# A nanobody against an Acinetobacter YwqK family antitoxin

The surface covered by the binder on this Acinetobacter YwqK family antitoxin was a face of β-strands, mixing aromatic, aliphatic and polar side chains and bordered by loops and a helical stretch. The binder was a nanobody of 113 residues. All structures and binding outcomes described here were computed, and none was measured.

Target sequence: MKAFLLSMSLGLVSLHTFADGYINENMVVFTSESDGSDDPWQDHPKCTPSIQAGGSSKSWLVQYFYSDQSPLTSGFITTQKPSNKASECEHLVHFPDQVQGSGTFESYYPNGKIRSHIEYEDGSYHGKLIFWHANGLKEQESTMNYGIPDGEYRIWHPNGQLALSMKYKDELQNGMKQRWYADGKPWTYVRFENGVMRGELKQWFHNGKLERRGEYRNGLRQNRYEIWYEDGTPEAVLTYDAGSIVQAQCWNEAGKPRARNSCLSSYQDEE

Starting nanobody: QVQLQESGGGLVQAGGSLRLSCAASGNTSSTFAVGWYRQAPGKEREFVAAIIGLVSTNYADSVKGRFTISRDNAKNTVYLQMNSLKPEDTAVYYCASGSGRYWGQGTQVTVSS

The two are predicted to dock like this:
Amino acid sequence: MKAFLLSMSLGLVSLHTFADGYINENMVVFTSESDGSDDPWQDHPKCTPSIQAGGSSKSWLVQYFYSDQSPLTSGFITTQKPSNKASECEHLVHFPDQVQGSGTFESYYPNGKIRSHIEYEDGSYHGKLIFWHANGLKEQESTMNYGIPDGEYRIWHPNGQLALSMKYKDELQNGMKQRWYADGKPWTYVRFENGVMRGELKQWFHNGKLERRGEYRNGLRQNRYEIWYEDGTPEAVLTYDAGSIVQAQCWNEAGKPRARNSCLSSYQDEE
Amino acid sequence: QVQLQESGGGLVQAGGSLRLSCAASGNTSSTFAVGWYRQAPGKEREFVAAIIGLVSTNYADSVKGRFTISRDNAKNTVYLQMNSLKPEDTAVYYCASGSGRYWGQGTQVTVSS
């Protein structure tokens, strides 16, 4: 069974342990995690705009509702005339098109729990952007400066445990990036400076043992880079110079040395 | 303003897989939320999947469990991994950002039985 399939089907915290290996922290592949509850978007919920008084000749004050009349969104002002017809609404969990002015946009799951909270100024994301799991716990939180990420970015597992913490400065990752498994054990640790990895990298197996430890400079691996099997025995010790392997020593799971060319080919395309 | 470019479409047999890409260039600040939509001949365009930020995802019921949306921030690219494809998945697939303000040109996916 492939970890990819388990991650997609079940969304369970235990699925990570099957797909051991290198995680490129610049490449983020996410799957939805589920707490096992009903999917609130099942059957593509229908919604209807309500056009309120208080717009202008070229703008509309709008609020969307589910077919049972519970609110889907807060009220907002838009220059895009809404359709009067019921429509499918999964895309309305994020900022509506052509929003005018400044304020807060909110959206809600069909079960009535808050889905999103989006602060905006002059029609642009500005302030906090917060999203929640359908169970009411936070899913992600970020800070925007007129559409540009700037500040903390955090992601939570559906059980409420912090899953990722990182920082932006002017659109670029800057500072520590950390990931945790759903039970709170550390998963990855790396520092960024001006959008590139710089400094120590660590990655752990779910059992708490180090999987990888290395150093980056200017986004490239530098100096000693160590890799272990899940039982804690060495898999590889590599020496890098500006992203190129200049020494390599590898072992199989029985602890026997591997041939250098086989060793190099295992890692030479990793970033 | 952002430019969106889809790729990865093609012809595939039922049960097969394809990965679509949506590459963003220009002012990518409007790509915090990206969605995939599709339109089959003679039908209205329909929602497929969206990603908001890094992790907030939504899927249409017809694709849930088969399709996965993801993103690579270093490449300013959003992906749609389509597995277990069915003939009813045949459509032109579009990516869009800014709640539909910016659209790509579309890429054709054809699933033969």
């Amino acid at each position: 069974m492939k970890a990819f399939l388990l991650s997609m089907s079940l969304g369970l915290v235990s699925l990570h342990t099957f797909a051991d290996g290198y995680i490129n922290e610049n490449m983020v592949v996410f799957t939805s995690e589920s707490d096992g509850s009903d999917d609130p978007w099942q059957d593509h919920p229908k919604c209807t705009p309500s056009i309120q008084a208080g717009g202008s000749s070229k703008s509309w004050l709008v609020q969307y509702f589910y077919s049972d009349q519970s609110p889907l969104t807060s009220g907002f002002i838009t220059t895009q005339k809404p359709s009067n017809k019921a429509s499918e609404c999964e895309h309305l969990v994020h900022f509506p098109d052509q929003v005018q002015g400044s304020g807060t946009f909110e959206s809600y799951y069909p079960n009535g729990k808050i889905r999103s909270h989006i602060e905006y100024e002059d029609g642009s994301y500005h302030g906090k952007l917060i999203f929640w799991h359908a169970n009411g716990l936070k899913e992600q939180e970020s800070t925007m400066n007129y559409g540009i990420p700037d500040g903390e970015y955090r992601i939570w597992h559906p059980n409420g445990q912090l899953a990722l913490s990182m920082k932006y400065k002017d659109e670029l990752q800057n500072g520590m990036k950390q990931r945790w498994y759903a039970d709170g054990k550390p998963w990855t640790y790396v520092r960024f400076e001006n959008g590139v990895m710089r400094g120590e990298l660590k990655q752990w197996f779910h059992n708490g043992k180090l999987e990888r430890r290395g150093e980056y400079r200017n986004g490239l691996r530098q100096n000693r880079y160590e890799i272990w099997y899940e039982d804690g025995t060495p898999e590889a010790v590599l020496t890098y110079d500006a992203g190129s392997i200049v020494q390599a020593q590898c072992w199989n799971e029985a602890g026997k040395p591997r041939a250098r060319n086989s060793c190099l080919s295992s890692y030479q395309d990793e970033e | 303003q952002v430019q969106l470019q889809e790729s990865g479409g093609g012809l595939v047999q039922a049960g097969g897989s394809l990965r679509l890409s949506c590459a963003a260039s220009g002012n990518t600040s409007s790509t915090f939320a990206v969605g995939w939509y599709r339109q089959a001949p003679g039908k209205e365009r329909e929602f497929v999947a969206a990603i908001i930020g890094l992790v907030s995802t939504n899927y249409a019921d017809s694709v849930k469990g088969r399709f996965t949306i993801s993103r690579d921030n270093a490449k300013n690219t959003v992906y749609l991994q389509m597995n277990s494809l069915k003939p009813e998945d045949t459509a032109v697939y579009y990516c869009a950002s800014g709640s539909g303000r910016y659209w790509g040109q579309g890429t054709q996916v054809t699933v033969s039985s």

Residues are numbered sequentially along each chain, without an antibody numbering scheme. In the starting model, the nanobody's CDR2 loop lay across the target's strands, CDR1 reached Leu129 and Met144, and the framework met the helix at Glu90 and His91. Each mutant was built on the current lead, the best design to that point, and compared with it.

## G53R

Gly53 in the binder's CDR2 only grazed the target's Gln140 and Tyr153. G53R was a heavy loser for predicted binding, and the mutant had no reliable docked structure. The neighbouring binder residues, Ile52 and Leu54, hydrogen-bonded to the target through their backbones, so the loop probably lay too close to accommodate arginine.

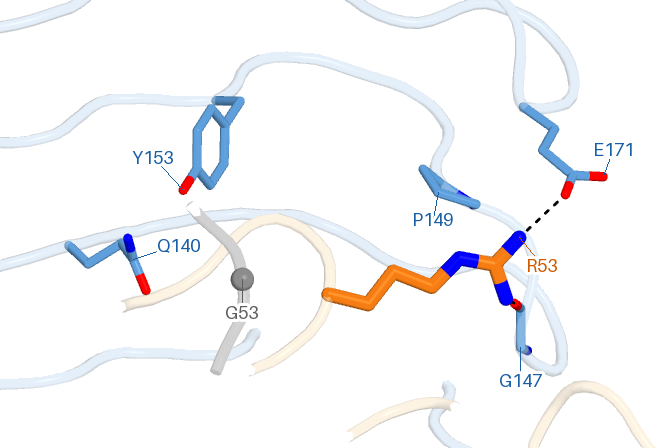
G53R near Gln140 and Tyr153, with the old residue in gray, the new side chain in orange and target residues in blue. Each close-up shows one of several predicted models, with close polar atoms joined by dashes; the text goes by what most predictions agree on, which may be fewer bonds.

## V55G/S56K

In CDR2, Val55 rested against the target's Phe30, Glu139, Gln140 and Ile155, while Ser56 touched Phe131 and hydrogen-bonded to Glu139 and Gln140. Compared with the current lead, V55G/S56K produced much looser predicted binding. No dependable pose emerged. Removing valine's packing surface or replacing a compact hydroxyl with a long cation could each have been responsible.

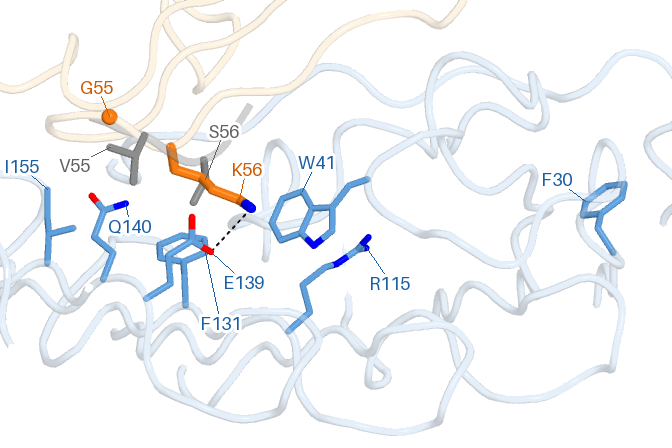
V55G/S56K with target residues Phe30, Phe131, Glu139, Gln140 and Ile155.

## S29N/V55I

Ser29 in CDR1 lightly brushed the target's Gly147 and Glu171, and Val55 sat against Phe30, Ile155 and their neighbours. The S29N/V55I mutant was predicted to bind less avidly than the current lead. Its placement was uncertain. Both side chains had grown, but the cost could not be assigned to either.

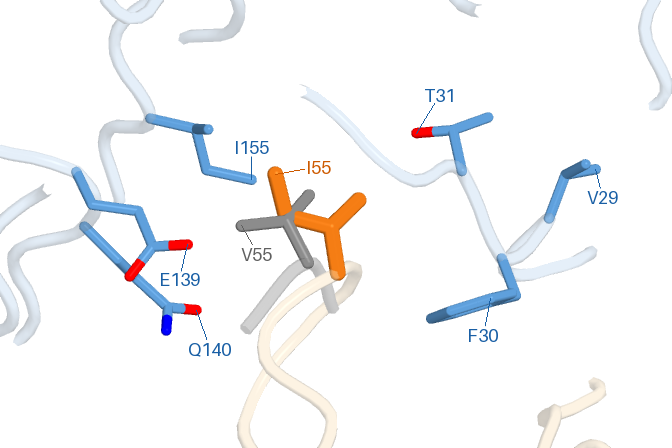
The V55I mutation of this pair, with target residues Phe30, Glu139, Gln140 and Ile155.

## V55E/S56K

This pair put opposite charges at the binder's Val55 and Ser56, both of which contacted the target's Glu139 and Gln140. The modelling suggested that V55E/S56K might well bind far less tightly than the current lead. It gave no trustworthy complex. Lysine at 56 was common to both double mutants at these positions, which made it a suspect, although it was never tested alone.

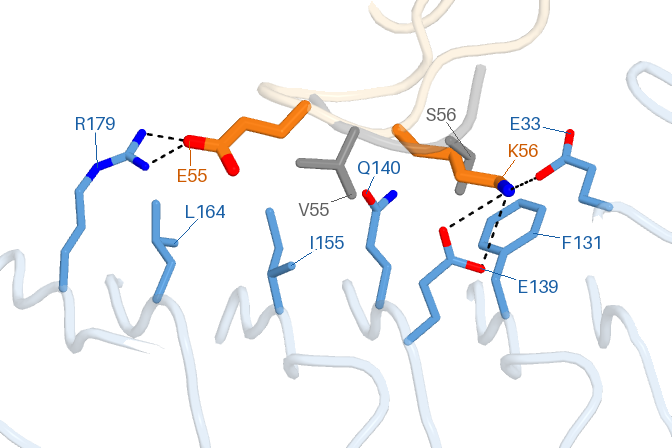
V55E/S56K with target residues Phe131, Glu139, Gln140, Ile155 and Arg179.

## N58F

Asn58 in CDR2 formed a hydrogen bond to the backbone of the target's Glu90. With N58F in place, the current lead was outperformed in predicted binding, and the mutation was carried forward.

The new ring packed against the target's His94, Arg115 and Phe131. The binder shifted, bringing its Phe32 onto Pro149 and taking its Ile52 off His94. Aromatic rings and the flat guanidinium group of arginine are good partners for phenylalanine, and burying this surface probably outweighed the lost hydrogen bond.

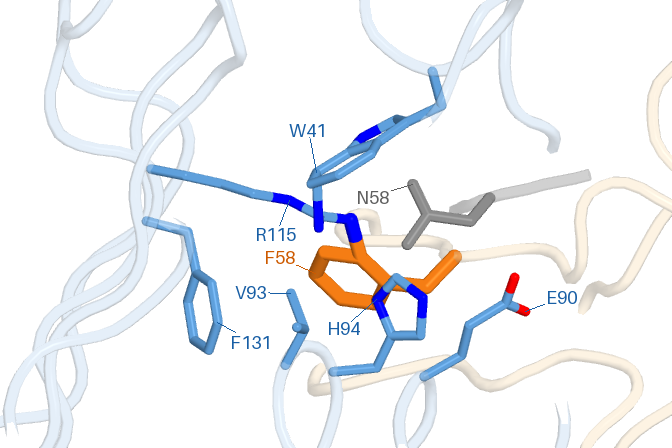
N58F with target residues Glu90, His94, Arg115 and Phe131.

## F32Y

Phe32 in CDR1 was nestled among the target's Leu129, Met144, Pro149 and Tyr153. The predictions made F32Y a loser by a wide margin. The mutant could not be docked with confidence. Tyrosine adds only a hydroxyl, but this largely nonpolar site may have offered it neither room nor a hydrogen-bonding partner.

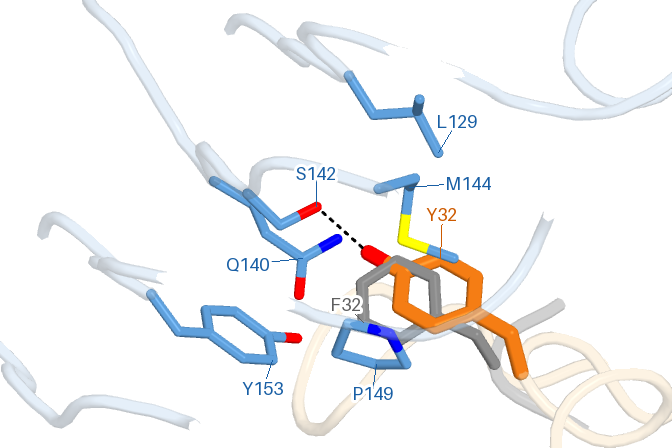
F32Y with target residues Leu129, Met144, Pro149 and Tyr153.

## N27F

Asn27 in CDR1 made only glancing contact with the target's Ile148 and Glu171. N27F produced far looser computed binding than the current lead. No convincing pose was found, and the sparse original contacts did not explain the loss. A change in the loop's own shape was one possibility.

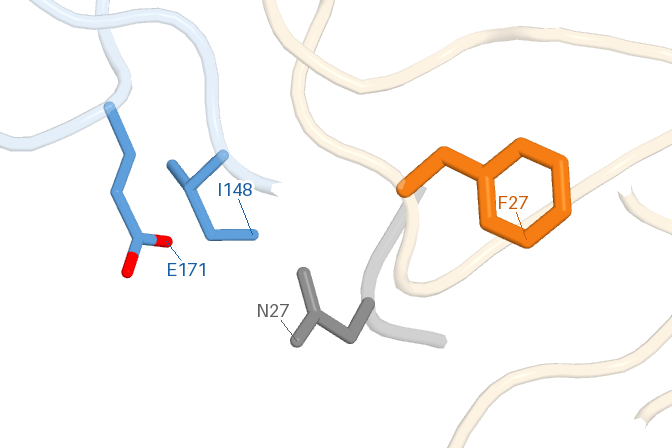
N27F laid onto the earlier design's pose, beside target residues Ile148 and Glu171.

## F32L

Here leucine replaced the binder's Phe32, whose ring lay against Leu129, Met144, Pro149 and Tyr153 of the target. The F32L mutant was expected to bind much less avidly than the current lead. It too lacked a reliable pose. Together with F32Y, this suggested that the site needed phenylalanine's particular size and flat shape, beyond mere hydrophobicity.

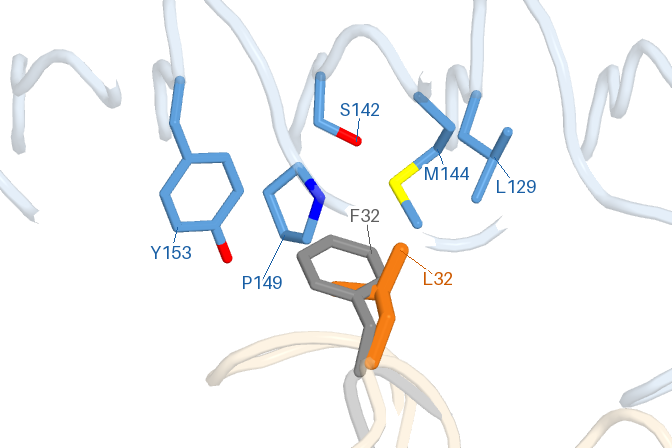
F32L laid onto the earlier design's pose, among target residues Leu129, Met144, Pro149 and Tyr153.

## G35F

Gly35, at the end of CDR1, scarcely reached the target's Phe95. Taken alone, G35F was predicted to bind less tightly than the current lead.

The added ring did pack on Phe95, and in CDR3, Ser99 gained contact with the target's Tyr125 and Arg101 a hydrogen bond to the backbone of Asp122. In CDR2, however, Leu54 lost the target's Ile155, Val55 lost Glu139 and Ser56 lost Phe131. The extra bulk seemed to improve one side of the interface at greater cost to the other.

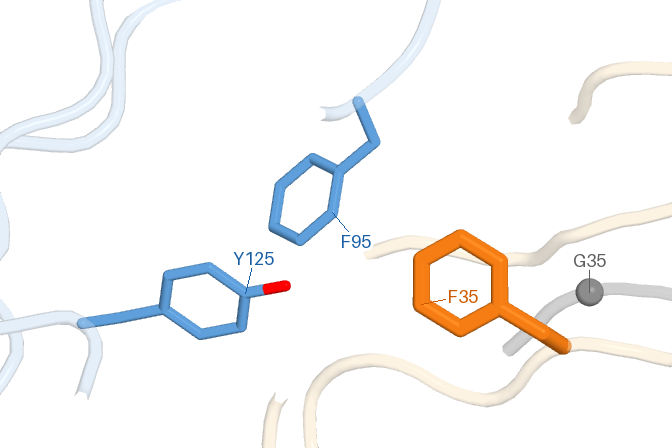
G35F with target residues Phe95 and Tyr125.

## S30T/R101Y

Ser30 in CDR1 skimmed the target's Gly147 and Ile148, and Arg101 in CDR3 just reached Ser124. Against S30T/R101Y, the current lead remained by far the better predicted binder. The mutant had no credible pose. Such light contacts offered no explanation, and the two mutations could not be separated.

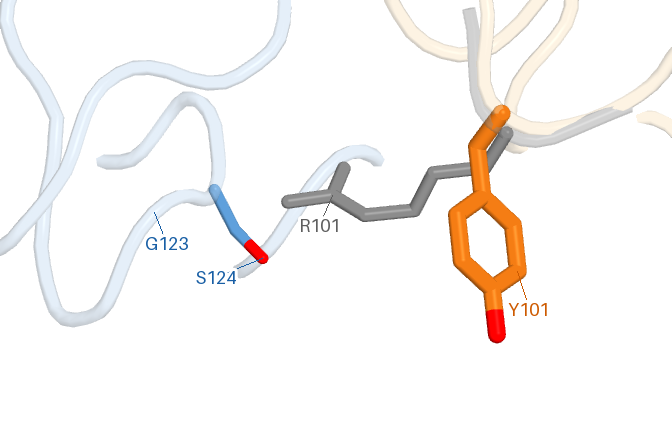
The R101Y mutation of this pair, laid onto the earlier design's pose beside target residues Gly123 and Ser124.

## V55R

In the current lead, the binder's Val55 packed against the target's Glu139, Gln140 and Ile155. V55R came out a severe loser for computed binding. Its position on the target was unresolved. The acidic Glu139 might have seemed a natural partner, but arginine was probably too long for the site and may have been repelled by the target's nearby Arg179.

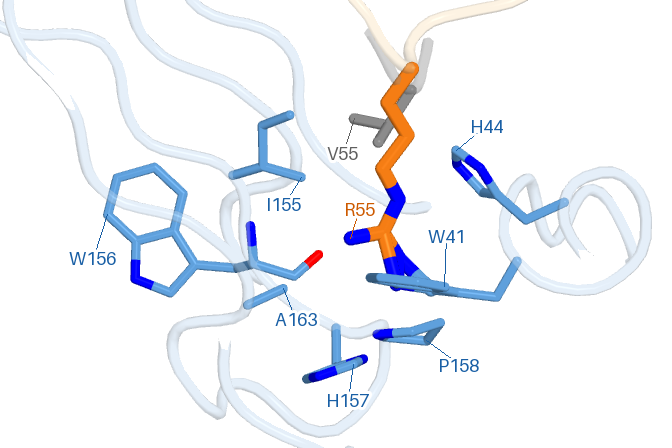
V55R with target residues Trp41, His44, Ile155 and His157.

## S56T

The binder's Ser56 touched the target's Phe131 and hydrogen-bonded to Glu139 and Gln140. S56T produced tighter predicted binding than the current lead and was retained.

Threonine kept all of these contacts. Elsewhere, the binder's Phe58 gained the target's Val93, and its Asp61 came against Glu88 despite their like charges. The contacts did not fully explain the gain, but a β-branched side chain may have steadied the loop while preserving the hydroxyl.

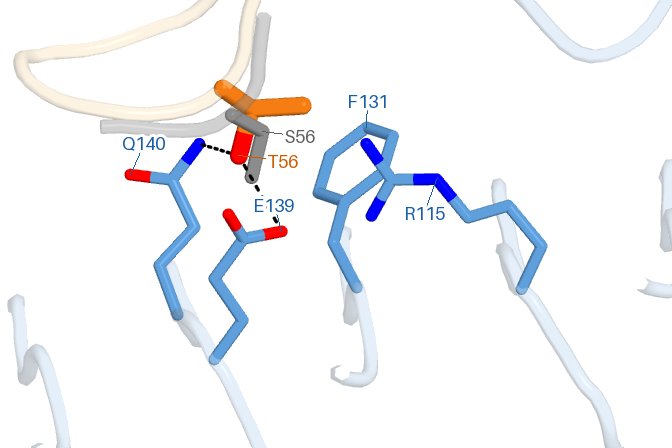
S56T with target residues Arg115, Phe131, Glu139 and Gln140.

## G53N

The binder's Gly53, still in faint contact with the target's Gln140 and Tyr153, was changed to asparagine. The G53N mutant was predicted to bind far less avidly than the current lead. No secure pose resulted. Since a modest neutral side chain fared as poorly as arginine, the position probably required glycine's small size or backbone freedom.

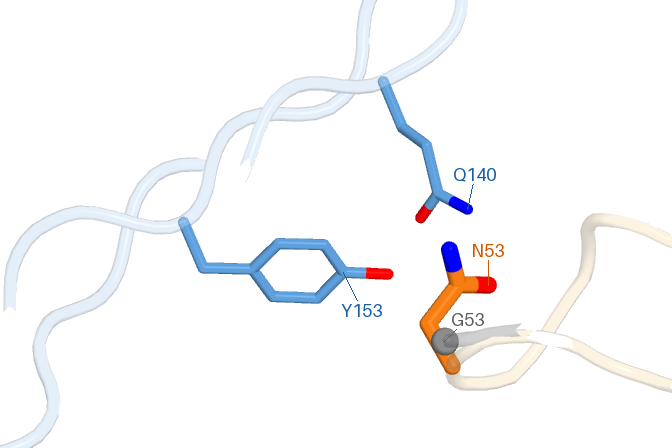
G53N laid onto the earlier design's pose, beside target residues Gln140 and Tyr153.

## S29A/L54E

Ser29 in CDR1 now packed on the target's Ile148. Leu54 in CDR2 lay against Phe30, Tyr153 and Ile155, with a backbone hydrogen bond to Tyr153. The models indicated that S29A/L54E might well bind more tightly, and it became the current lead.

Glu54 kept that backbone bond, packed on the target's Val28 and Tyr153, and formed salt bridges with Lys177 and Arg179. Ala29 only brushed Ile148 and Glu171. As the pose shifted, the binder's Ser30, Phe32 and Glu44 gained the target's Ile148, Tyr168 and Glu88, respectively. Its Phe47 left His94, Phe58 left Val93, and Thr56 lost the hydrogen bond to Glu139. Charge pairing was the most plausible source of the gain, although neither mutation was tested alone.

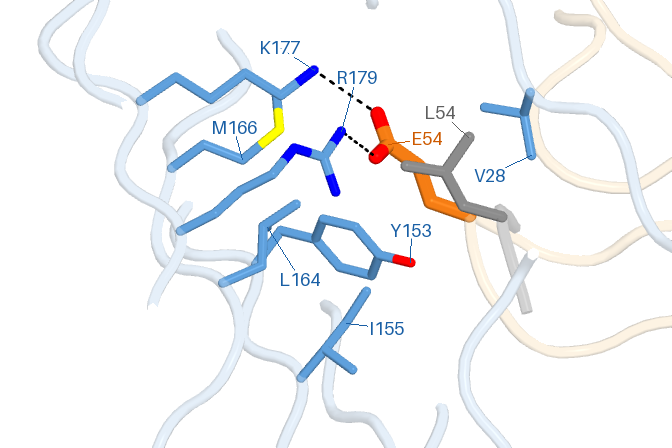
The L54E mutation of this pair, with target residues Val28, Tyr153, Lys177 and Arg179.

## V55D

The binder's Val55 now rested on the target's Phe30 and Ile155. With V55D, the current lead was roughly matched in predicted binding, and valine was kept.

Aspartate preserved both contacts and added a salt bridge to Arg179. The binder's Glu54 gained the target's Leu164, while Ser30 lost Ile148 and Ala74 lost Asn26. Those losses, and the cost of desolvating a carboxylate, may have cancelled the benefit of the new ion pair.

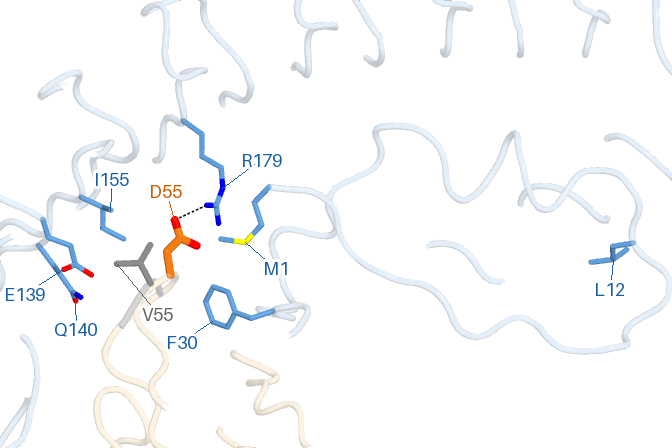
V55D with target residues Phe30, Ile155 and Arg179.

## The resulting design

The best design combined S29A, L54E, S56T and N58F. It had a confidently modelled interface and was predicted to bind far better than the starting nanobody.

Final nanobody: QVQLQESGGGLVQAGGSLRLSCAASGNTASTFAVGWYRQAPGKEREFVAAIIGEVTTFYADSVKGRFTISRDNAKNTVYLQMNSLKPEDTAVYYCASGSGRYWGQGTQVTVSS

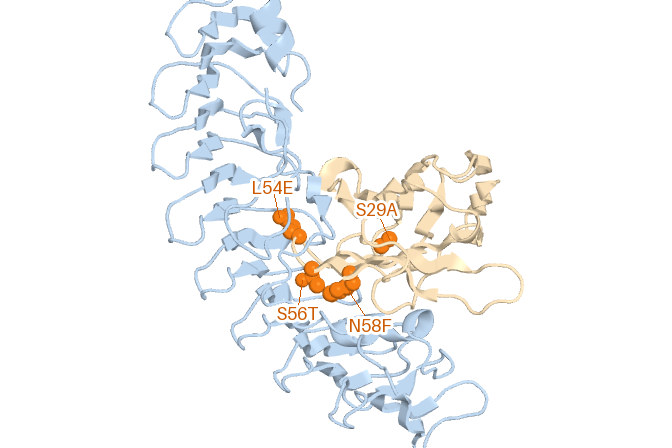
The final complex, with the target in pale blue, the binder in pale orange and side chains that differ from the start as orange spheres.

## What this target wants from a binder

The predictions favored an interface carried by CDR2 and by Phe32 in CDR1. At binder position 32, phenylalanine suited the site formed by the target's Met144, Pro149 and Tyr153, whereas tyrosine and leucine did not. Another phenylalanine at 58 suited the target's His94, Phe95 and Phe131. Between them, the models favored glycine at 53 and threonine at 56, whose hydroxyl bonded to the target's Gln140. Glutamate at 54, tested only alongside Ala29, complemented the target's Lys177 and Arg179. Position 55 accepted a compact side chain against Phe30 and Ile155, either valine or, in the final background, aspartate.

The predictions argued against arginine at 53 or 55, phenylalanine at 27 or 35 and, less certainly, lysine at 56. They also cautioned against treating light contact as spare room, since every mutant that enlarged a barely engaged residue was predicted to bind worse.